# Nanobody replacements against a tetratricopeptide repeat protein

A phenylalanine, offering its aromatic ring from a helix, marked the binding site on this target, a tetratricopeptide repeat-containing protein from Tessaracoccus bendigoensis. The binder was a 125-residue nanobody. Every structure here, and every gain, loss or tie, was computed rather than measured.

Target sequence: MPVYERIGDTRSRAVTMGKIADILARQGQVVEALSLWLEALPVFESIQEPFSIGFAAIRIAQLQHFADEDSAARISLDKAESAFSSVDNADGVAACQKLRRAWFEER

Starting nanobody: QVQLQESGGGLVQAGGSLRLSCAASGRTSSIQAMGWFRQAPGKEREFVAAIKLSSGRTKYVDSVKGRFTISRDNSKNTVYLEMNSLKPEDTAVYYCGALDDVYLTISYPEDYSYWGQGTQVTVSS

Computed backbone of the complex, before any changes:
């Protein structure tokens, strides 16, 4: 079946995936939440929304870190910081730097 | 709400051992990780060890690796801290914390939503 979607419909579906992922995460379903965020992130990348990219990438990094996948978590965190930096979002950059210190820098 | 009760603190000579326990009650199904933190006089509360309750995976601060072991019981409502080869530097009030959000960081005390009242550990030289 061909997938013909308007950009608004595709974005709305990705936002909904993120909301469901957060529900699953609060239930402790880390793998399921991660799967949904990994599906949503490419959509945000395709429509070039840096805040949505940064937010999704932070969520992915947090789930990967909780699952002890720190190599993947670092890659995802770097993506989030890059997205926030691209639009001078200081709060987003600061959030990424705090997590980097906590996870990858002892003391 | 979740309530945490620590036990097992006390006075011990250097080189000795203690076992701390923390029992969780209330809405414990929301707990994703439990951890031990300690606070010496005039210092900030610092991370010691944590365990992710579903997986059993653990994290330790470097200064206690090889000496302390965190574990959980089968119900996942009680965690233990086995402390061996104790040093005077380990003297502190030890707090049990519970973290209920997988998006949060298990080594950060500010990320824990529930705390016990603490148990004193004193290691004499």
């Amino acid at each position: 079946m061909p997938v013909y979607e308007r950009i608004g419909d595709t974005r709305s579906r990705a936002v909904t995936m993120g909301k469901i992922a957060d529900i699953l995460a609060r239930q402790g379903q880390v793998v399921e939440a991660l799967s949904l965020w990994l599906e949503a992130l490419p959509v945000f990348e395709s429509i070039q929304e840096p805040f949505s990219i940064g937010f999704a990438a932070i969520r992915i990094a947090q789930l990967q870190h909780f699952a002890d996948e720190d190599s993947a978590a670092r890659i995802s965190l770097d993506k989030a910081e890059s997205a926030f930096s691209s639009v001078d979002n200081a709060d987003g950059v600061a959030a990424c730097q705090k997590l980097r210190r906590a996870w990858f820098e002892e003391r | 709400q979740v309530q945490l009760q620590e036990s097992g603190g006390g006075l011990v000579q250097a080189g000795g051992s203690l076992r701390l326990s923390c029992a969780a009650s209330g809405r414990t199904s929301s707990i994703q990780a439990m951890g031990w933190f300690r606070q010496a006089p005039g210092k900030e509360r610092e991370f010691v060890a944590a365990i992710k309750l579903s997986s059993g995976r653990t994290k330790y601060v470097d200064s206690v690796k090889g000496r302390f072991t965190i574990s959980r019981d089968n119900s996942k409502n009680t965690v233990y801290l086995e402390m061996n080869s104790l040093k005077p530097e380990d003297t502190a009030v030890y707090y049990c914390g519970a973290l209920d959000d997988v998006y949060l960081t298990i080594s950060y005390p500010e990320d824990y939503s529930y705390w016990g009242q603490g148990t004193q550990v004193t290691v004499s030289s």

Numbering runs sequentially along each chain, not by an antibody scheme. In the starting model, the binder's CDR2 loop met the target's Phe66 and Asp68. From CDR3, binder Val102 lay against target Ala25, Val30 and Phe66, while binder Tyr103 reached between helices. Each round altered the working design, the best nanobody so far, and was compared with it.

## Round 1

The binder received p.Arg57Lys and p.Asp101Glu. Arg57, in CDR2, had rested against the target's Asp68 in a salt bridge; Asp101, in CDR3, had no stable partner.

Together they greatly weakened predicted affinity, and the model could not place the nanobody reliably. Lysine keeps the charge but lacks arginine's broad guanidinium group, which may have mattered, although neither replacement was tested alone.

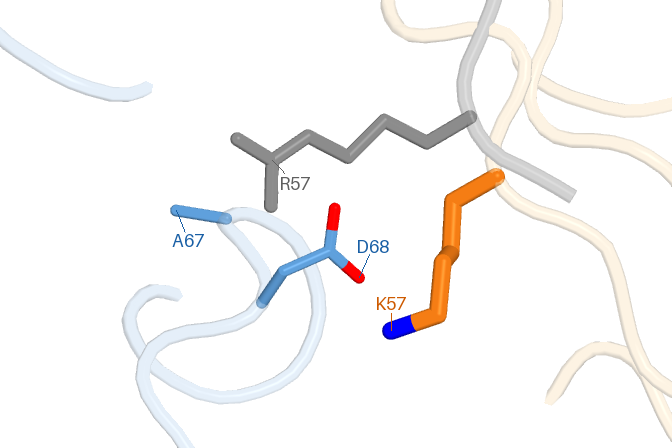
The binder's p.Arg57Lys near target Ala67 and Asp68, with the old side chain gray, the new one orange and target residues blue. Each close-up shows one of several predicted models, with close polar atoms joined by dashes; the text goes by what most predictions agree on, which may be fewer bonds.

## Round 2

In CDR3, p.Ile106Val shortened a side chain that had grazed the target's Phe66.

The predicted effect on binding was negative. Valine kept the same faint contact, so the interface offered no clear explanation.

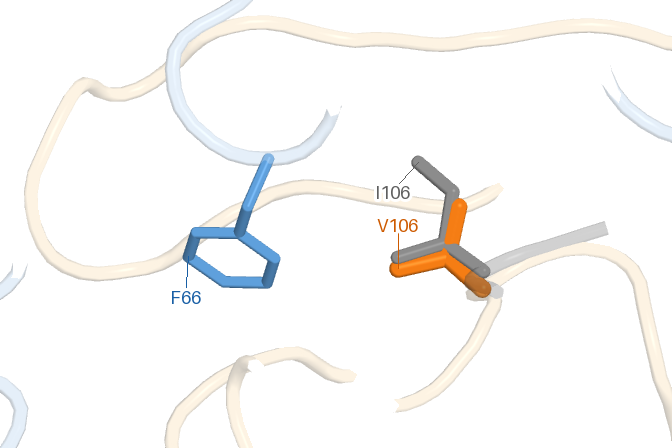
The binder's p.Ile106Val beside target Phe66.

## Round 3

In CDR2, p.Lys52Arg replaced a lysine that had lain against the target's Phe66, hydrogen-bonded to its backbone and formed a salt bridge with Asp68.

Computed binding decreased. Yet arginine kept those interactions and reached the backbone of target His65, while binder Ala33 and Ile106 settled against Phe66. The contacts did not explain the loss: a busier interface need not be a better one.

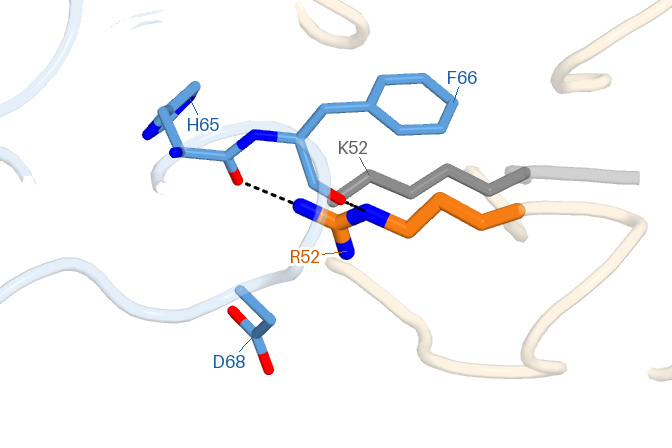
The binder's p.Lys52Arg with target His65, Phe66 and Asp68.

## Round 4

This round paired p.Tyr103His with p.Ile106Leu. Tyr103 had hydrogen-bonded to the target's Asp22 and Trp37, nestled against Asp22, Ala25, Arg59, Gln62 and Leu63, and bonded through its backbone to Gln62. Ile106 had brushed Phe66.

The pair sharply weakened modelled affinity. Histidine occupied the same pocket without bonding to Asp22 or Trp37, and leucine drifted off Phe66. A new salt bridge from binder Glu110 to target Lys98 did not compensate. Losing tyrosine's hydroxyl was a plausible cause, though leucine may have contributed.

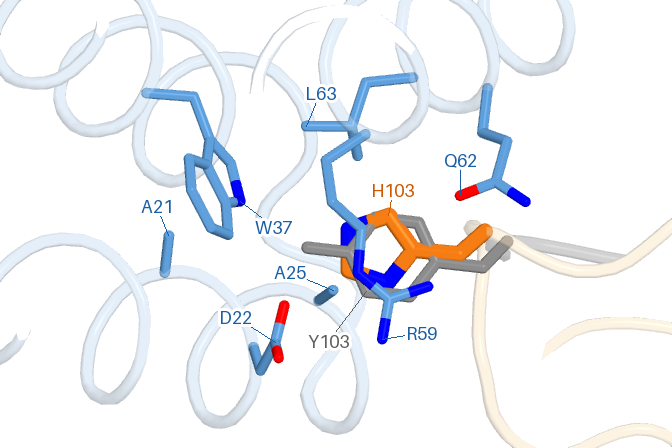
The binder's p.Tyr103His among target Asp22, Trp37, Arg59 and Gln62.

## Round 5

With p.Asp101Asn, a CDR3 residue lacking any stable target contact lost its negative charge.

The expected effect on binding was positive, and this became the working design. Asparagine found no lasting partner either, so any benefit was presumably indirect, through loop shape or overall charge.

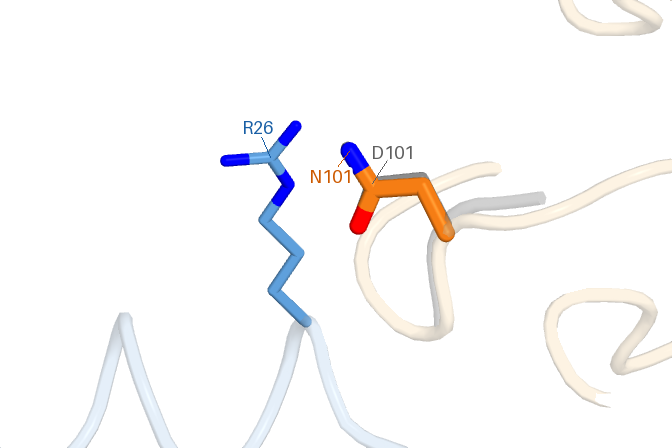
The binder's p.Asp101Asn near target Arg26.

## Round 6

Next came p.Asp100Gly and p.Tyr103Leu, both in CDR3. Asp100 had skimmed the target's Arg26, and Tyr103 had filled the pocket by Asp22 and Trp37.

Predicted binding fell steeply. Glycine stayed marginally near Arg26. Leucine retained much of the packing but lost Asp22 and Trp37, suggesting that hydrophobic bulk was not enough, although glycine could also have loosened the loop.

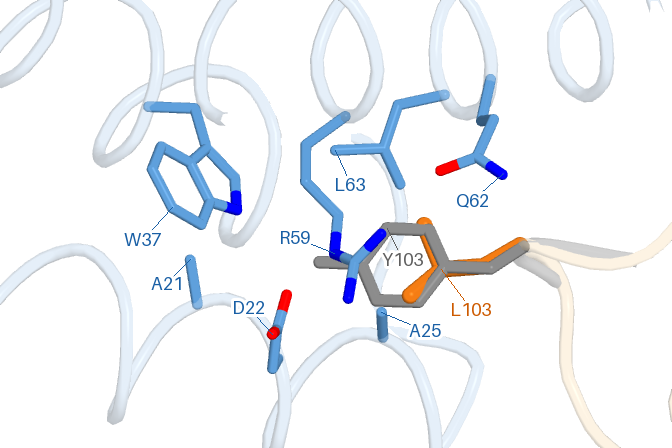
The binder's p.Tyr103Leu among target Asp22, Ala25, Trp37 and Leu63.

## Round 7

In CDR3, p.Tyr108Trp enlarged a ring that had leaned on the target's Lys98 and Ala102 and hydrogen-bonded to the Lys98 backbone.

This left predicted affinity about as it was, and tyrosine stayed. Tryptophan gave up the hydrogen bond but also touched target Leu99, perhaps an even trade.

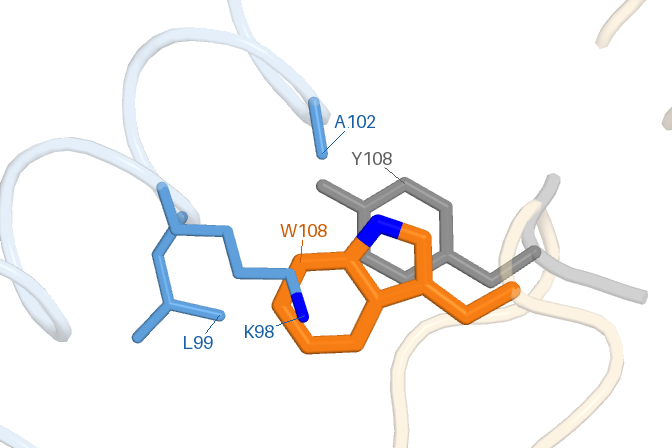
The binder's p.Tyr108Trp against target Lys98, Leu99 and Ala102.

## Round 8

The replacement p.Leu99Met changed the binder's Leu99, a CDR3 residue in only glancing contact with target Phe66.

The modelled effect on binding was strongly negative. Methionine touched Phe66 just as lightly, so the cause may have lain within the nanobody, where leucine could have been supporting the loop.

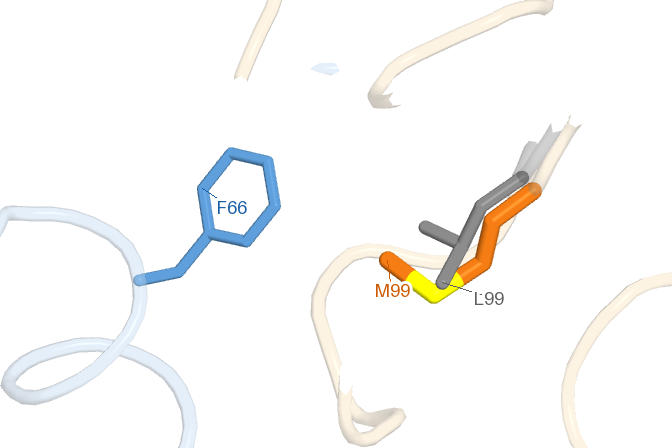
The binder's p.Leu99Met near target Phe66.

## Round 9

With p.Lys52Phe, an aromatic ring replaced the lysine that now bonded to the backbones of target His65 and Phe66, lay against Phe66 and paired with Asp68.

Computed binding decreased greatly, and no dependable binding mode emerged. Phenylalanine can supply neither a positive charge nor a side-chain hydrogen bond, which probably explained the loss.

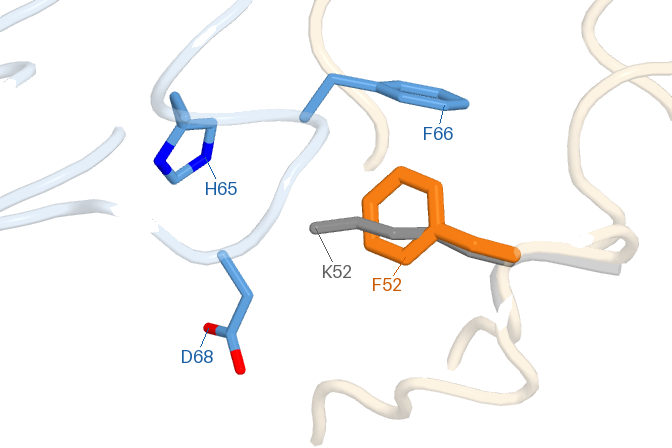
The binder's p.Lys52Phe with target His65, Phe66 and Asp68.

## Round 10

This round combined p.Ser55Asp in CDR2 with p.Asp100Asn in CDR3. Ser55 had lightly touched the target's Asp68, and Asp100 its Arg26.

The combination weakened predicted affinity. Neither new residue held a contact, and binder Arg57 no longer rested against Asp68. Placing an acid near Asp68 and removing one near Arg26 could each have been electrostatically unfavorable.

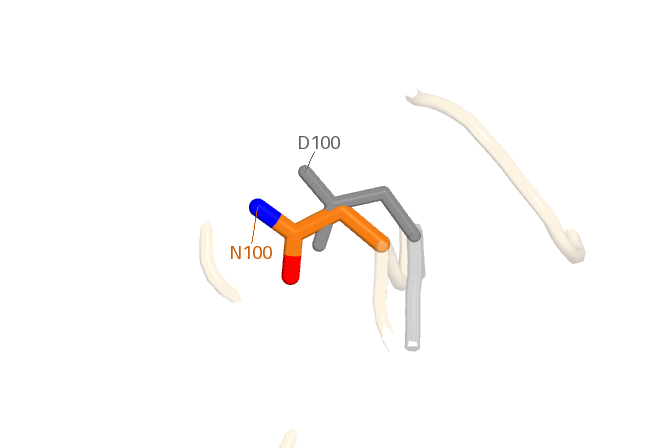
The binder's p.Asp100Asn, with no target residue near enough to draw.

## Round 11

In CDR3, p.Thr105Ser removed a methyl group from the residue that hydrogen-bonded to the target's Trp103.

The expected effect on binding was strongly negative. Serine, despite its hydroxyl, made no lasting contact. Threonine's branch had probably held that hydroxyl in position.

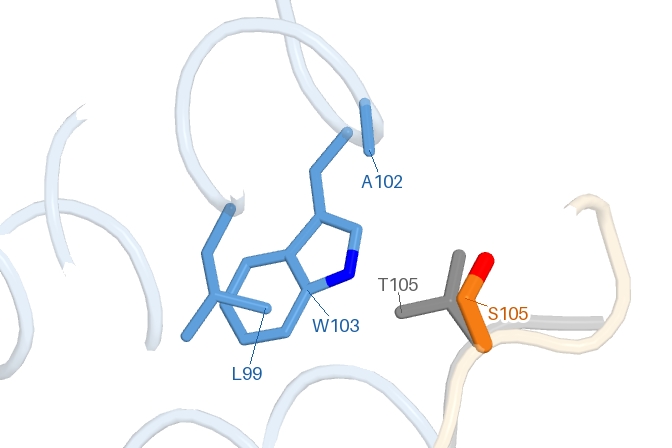
The binder's p.Thr105Ser near target Leu99, Ala102 and Trp103.

## Round 12

Here p.Tyr103Asp accompanied p.Thr105Val. The binder's tyrosine had bonded to target Asp22 and Trp37, and its threonine to target Trp103.

Modelled binding dropped sharply, leaving no trustworthy placement. Aspartate would bring a short acid toward a pocket containing Asp22, and valine has no hydroxyl; either could have been responsible.

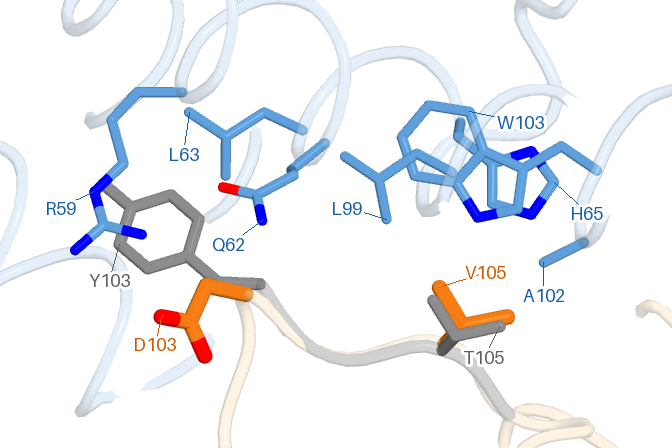
The binder's p.Tyr103Asp and p.Thr105Val, overlaid on the earlier design's pose, near target Arg59, Gln62, Leu63 and Trp103.

## Round 13

The replacements p.Lys52Gly and p.Tyr108Gly removed side chains that had engaged the target's His65, Phe66 and Asp68, and its Lys98 and Ala102, respectively.

They greatly weakened predicted affinity, and the model settled on no convincing complex. Losing the lysine's interactions was a likely factor, consistent with round 9, but the two effects could not be separated.

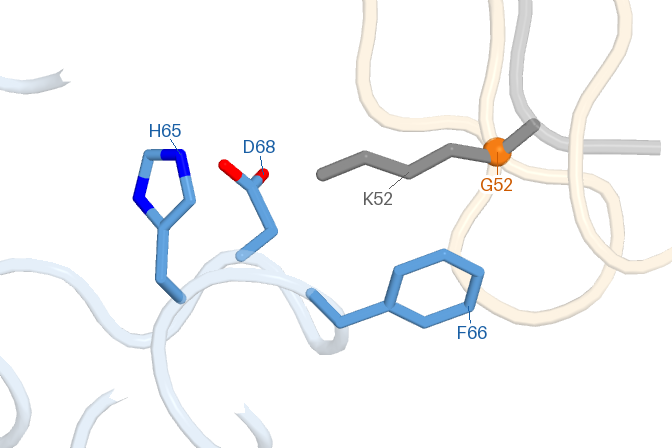
The binder's p.Lys52Gly near target His65, Phe66 and Asp68.

## Round 14

This round joined p.Ser54Arg in CDR2 to p.Leu104Gly in CDR3. Neither original residue had a consistent target contact.

The computed effect on binding was positive, and both entered the working design. Arginine hydrogen-bonded to the backbone of Gly28 in a target loop, while glycine just met Phe66. Arginine's reach or glycine's flexibility may have helped, but neither could be credited alone.

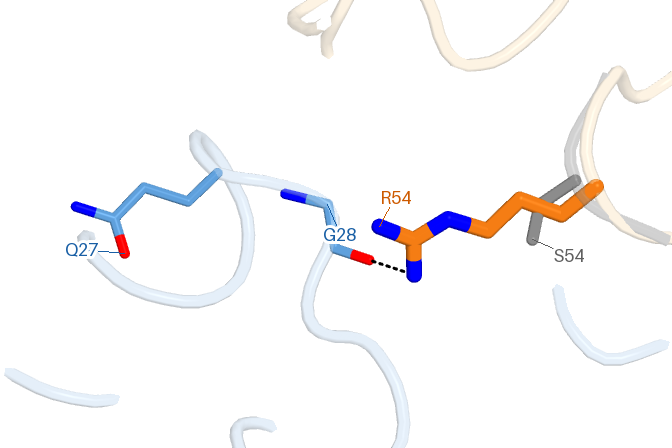
The binder's p.Ser54Arg near target Gln27 and Gly28.

## Round 15

With p.Leu99Val, the binder's Leu99, which had only brushed target Phe66, became shorter.

Predicted binding decreased greatly. Valine lost that contact, although binder Ser55 gained a hydrogen bond to target Asp68, and binder Lys59 to the backbone of target Ala102. As with methionine, the result suggested that the loop depended on leucine's particular shape.

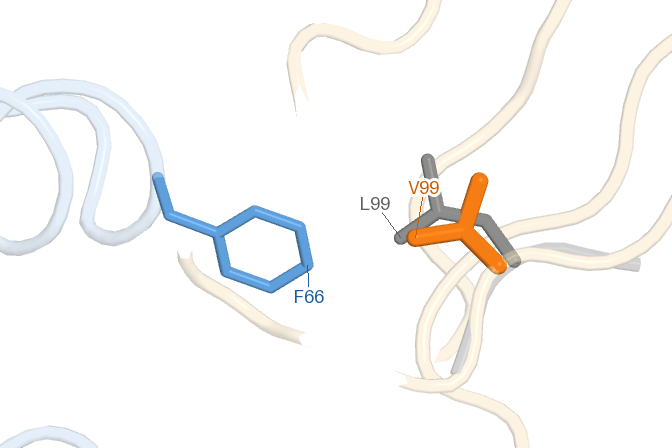
The binder's p.Leu99Val near target Phe66.

## Round 16

The replacement p.Thr105Asp put a carboxylate where threonine had hydrogen-bonded to the target's Trp103.

It weakened modelled affinity. Aspartate kept the bond, but binder Lys52 lost its bond to target His65, binder Asp62 its packing against target Arg107, and binder Tyr108 its packing against target Lys98. Accommodating the charge may have shifted the nanobody.

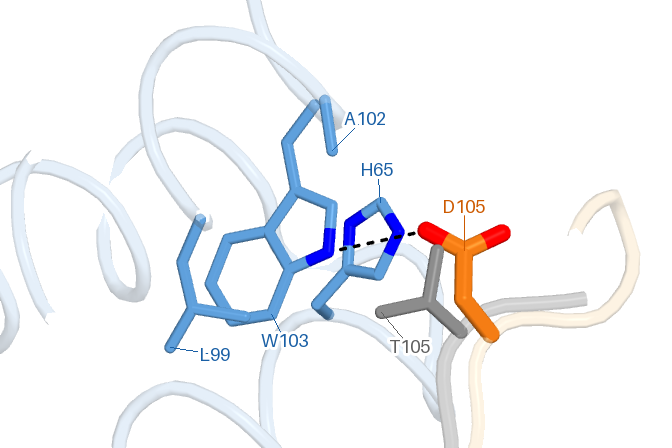
The binder's p.Thr105Asp among target His65, Leu99, Ala102 and Trp103.

## Round 17

With p.Tyr108Val, a small branched side chain replaced the ring lying against the target's Lys98 and Ala102.

The predicted effect on binding was positive, and valine joined the working design. It only skimmed Ala102, and the links from binder Lys52 to target His65 and binder Glu110 to target Lys98 disappeared. However, binder Thr105 now pressed against target Trp103. Removing bulk may have let it sit closer, which tryptophan would not have allowed.

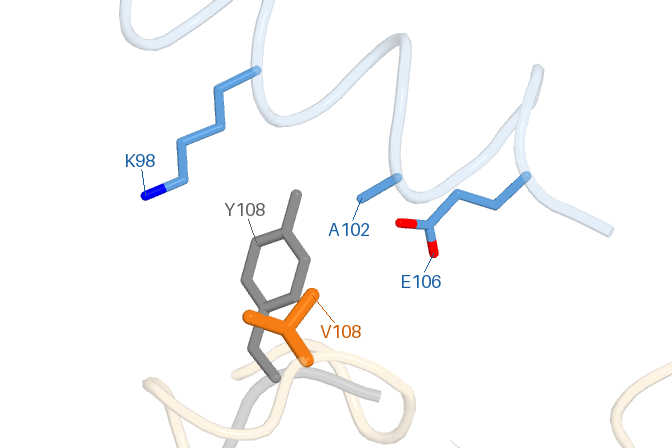
The binder's p.Tyr108Val near target Lys98, Ala102 and Glu106.

## Round 18

Next, p.Thr105Ile replaced the threonine that both bonded to and rested against the target's Trp103.

Expected binding fell steeply. Isoleucine turned to target Leu99 and Ala102 instead, and new bonds from binder Lys52 and Lys59 to the backbones of target His65 and Ala102 did not compensate. Like serine, it lost Trp103, apparently at a greater cost than aspartate incurred while keeping it.

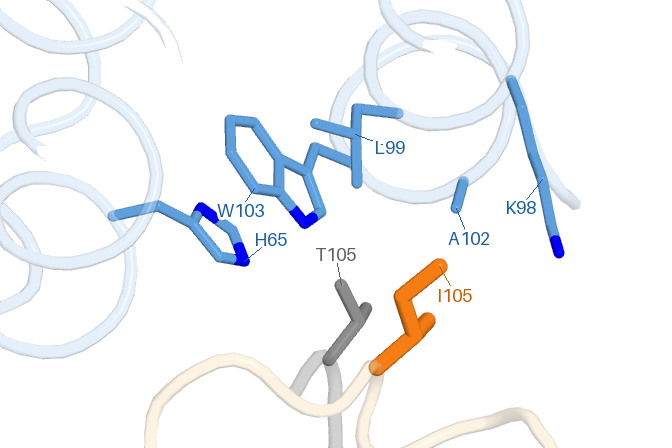
The binder's p.Thr105Ile among target Leu99, Ala102 and Trp103.

## Round 19

The replacement p.Tyr103Arg put a positive charge in the pocket where tyrosine had bonded to the target's Asp22 and Trp37.

It weakened predicted affinity. Arginine kept much of the packing but lost those bonds and the backbone bond to Gln62, and sat near the target's positive Arg26 and Arg59. Binder Asp100 and Asn101 gained contacts with Arg26, and binder Val102 with the Ala25 backbone, but the lost bonds and charge repulsion probably outweighed them.

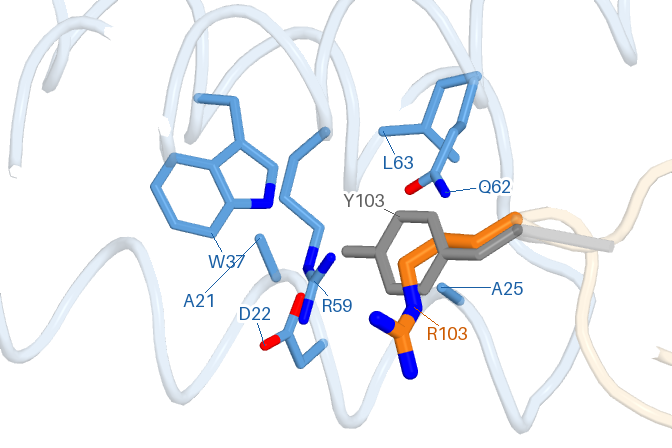
The binder's p.Tyr103Arg among target Asp22, Trp37, Arg59 and Gln62.

## What the predictions favored

The best design came from round 17 and carried p.Ser54Arg, p.Asp101Asn, p.Leu104Gly and p.Tyr108Val. It had a confidently modelled interface and was predicted to bind far better than the starting nanobody.

Final nanobody: QVQLQESGGGLVQAGGSLRLSCAASGRTSSIQAMGWFRQAPGKEREFVAAIKLRSGRTKYVDSVKGRFTISRDNSKNTVYLEMNSLKPEDTAVYYCGALDNVYGTISVPEDYSYWGQGTQVTVSS

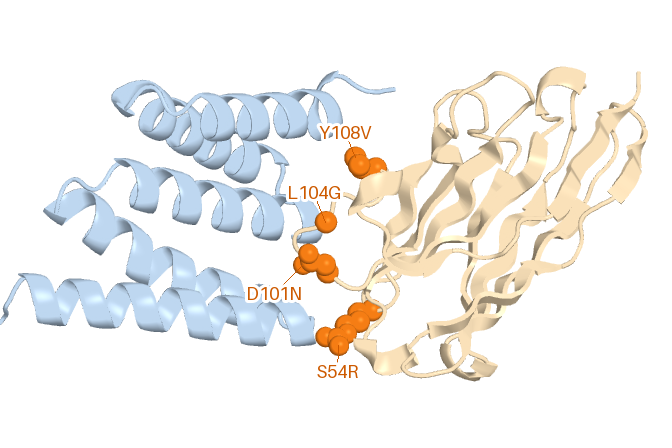
The final complex, with the target pale blue, the binder pale orange and side chains differing from the start as orange spheres.

The predictions favored a binder with tyrosine at 103, combining a ring for the helical pocket with a hydroxyl for target Asp22 and Trp37, and threonine at 105, small, branched and polar, for target Trp103. Around target Phe66 and Asp68, they favored lysine at binder position 52, supported by Arg57 and the hydrophobic Val102. The binder's framework Asp62 also met target Arg107.

At the margins, the models preferred neutral asparagine at binder position 101, compact valine at 108, and arginine at 54 together with glycine at 104. They argued against changing the binder's Leu99 or Ile106, however slight their contacts, and against giving up the hydrogen bonds of its Lys52, Tyr103 or Thr105 for hydrophobic bulk.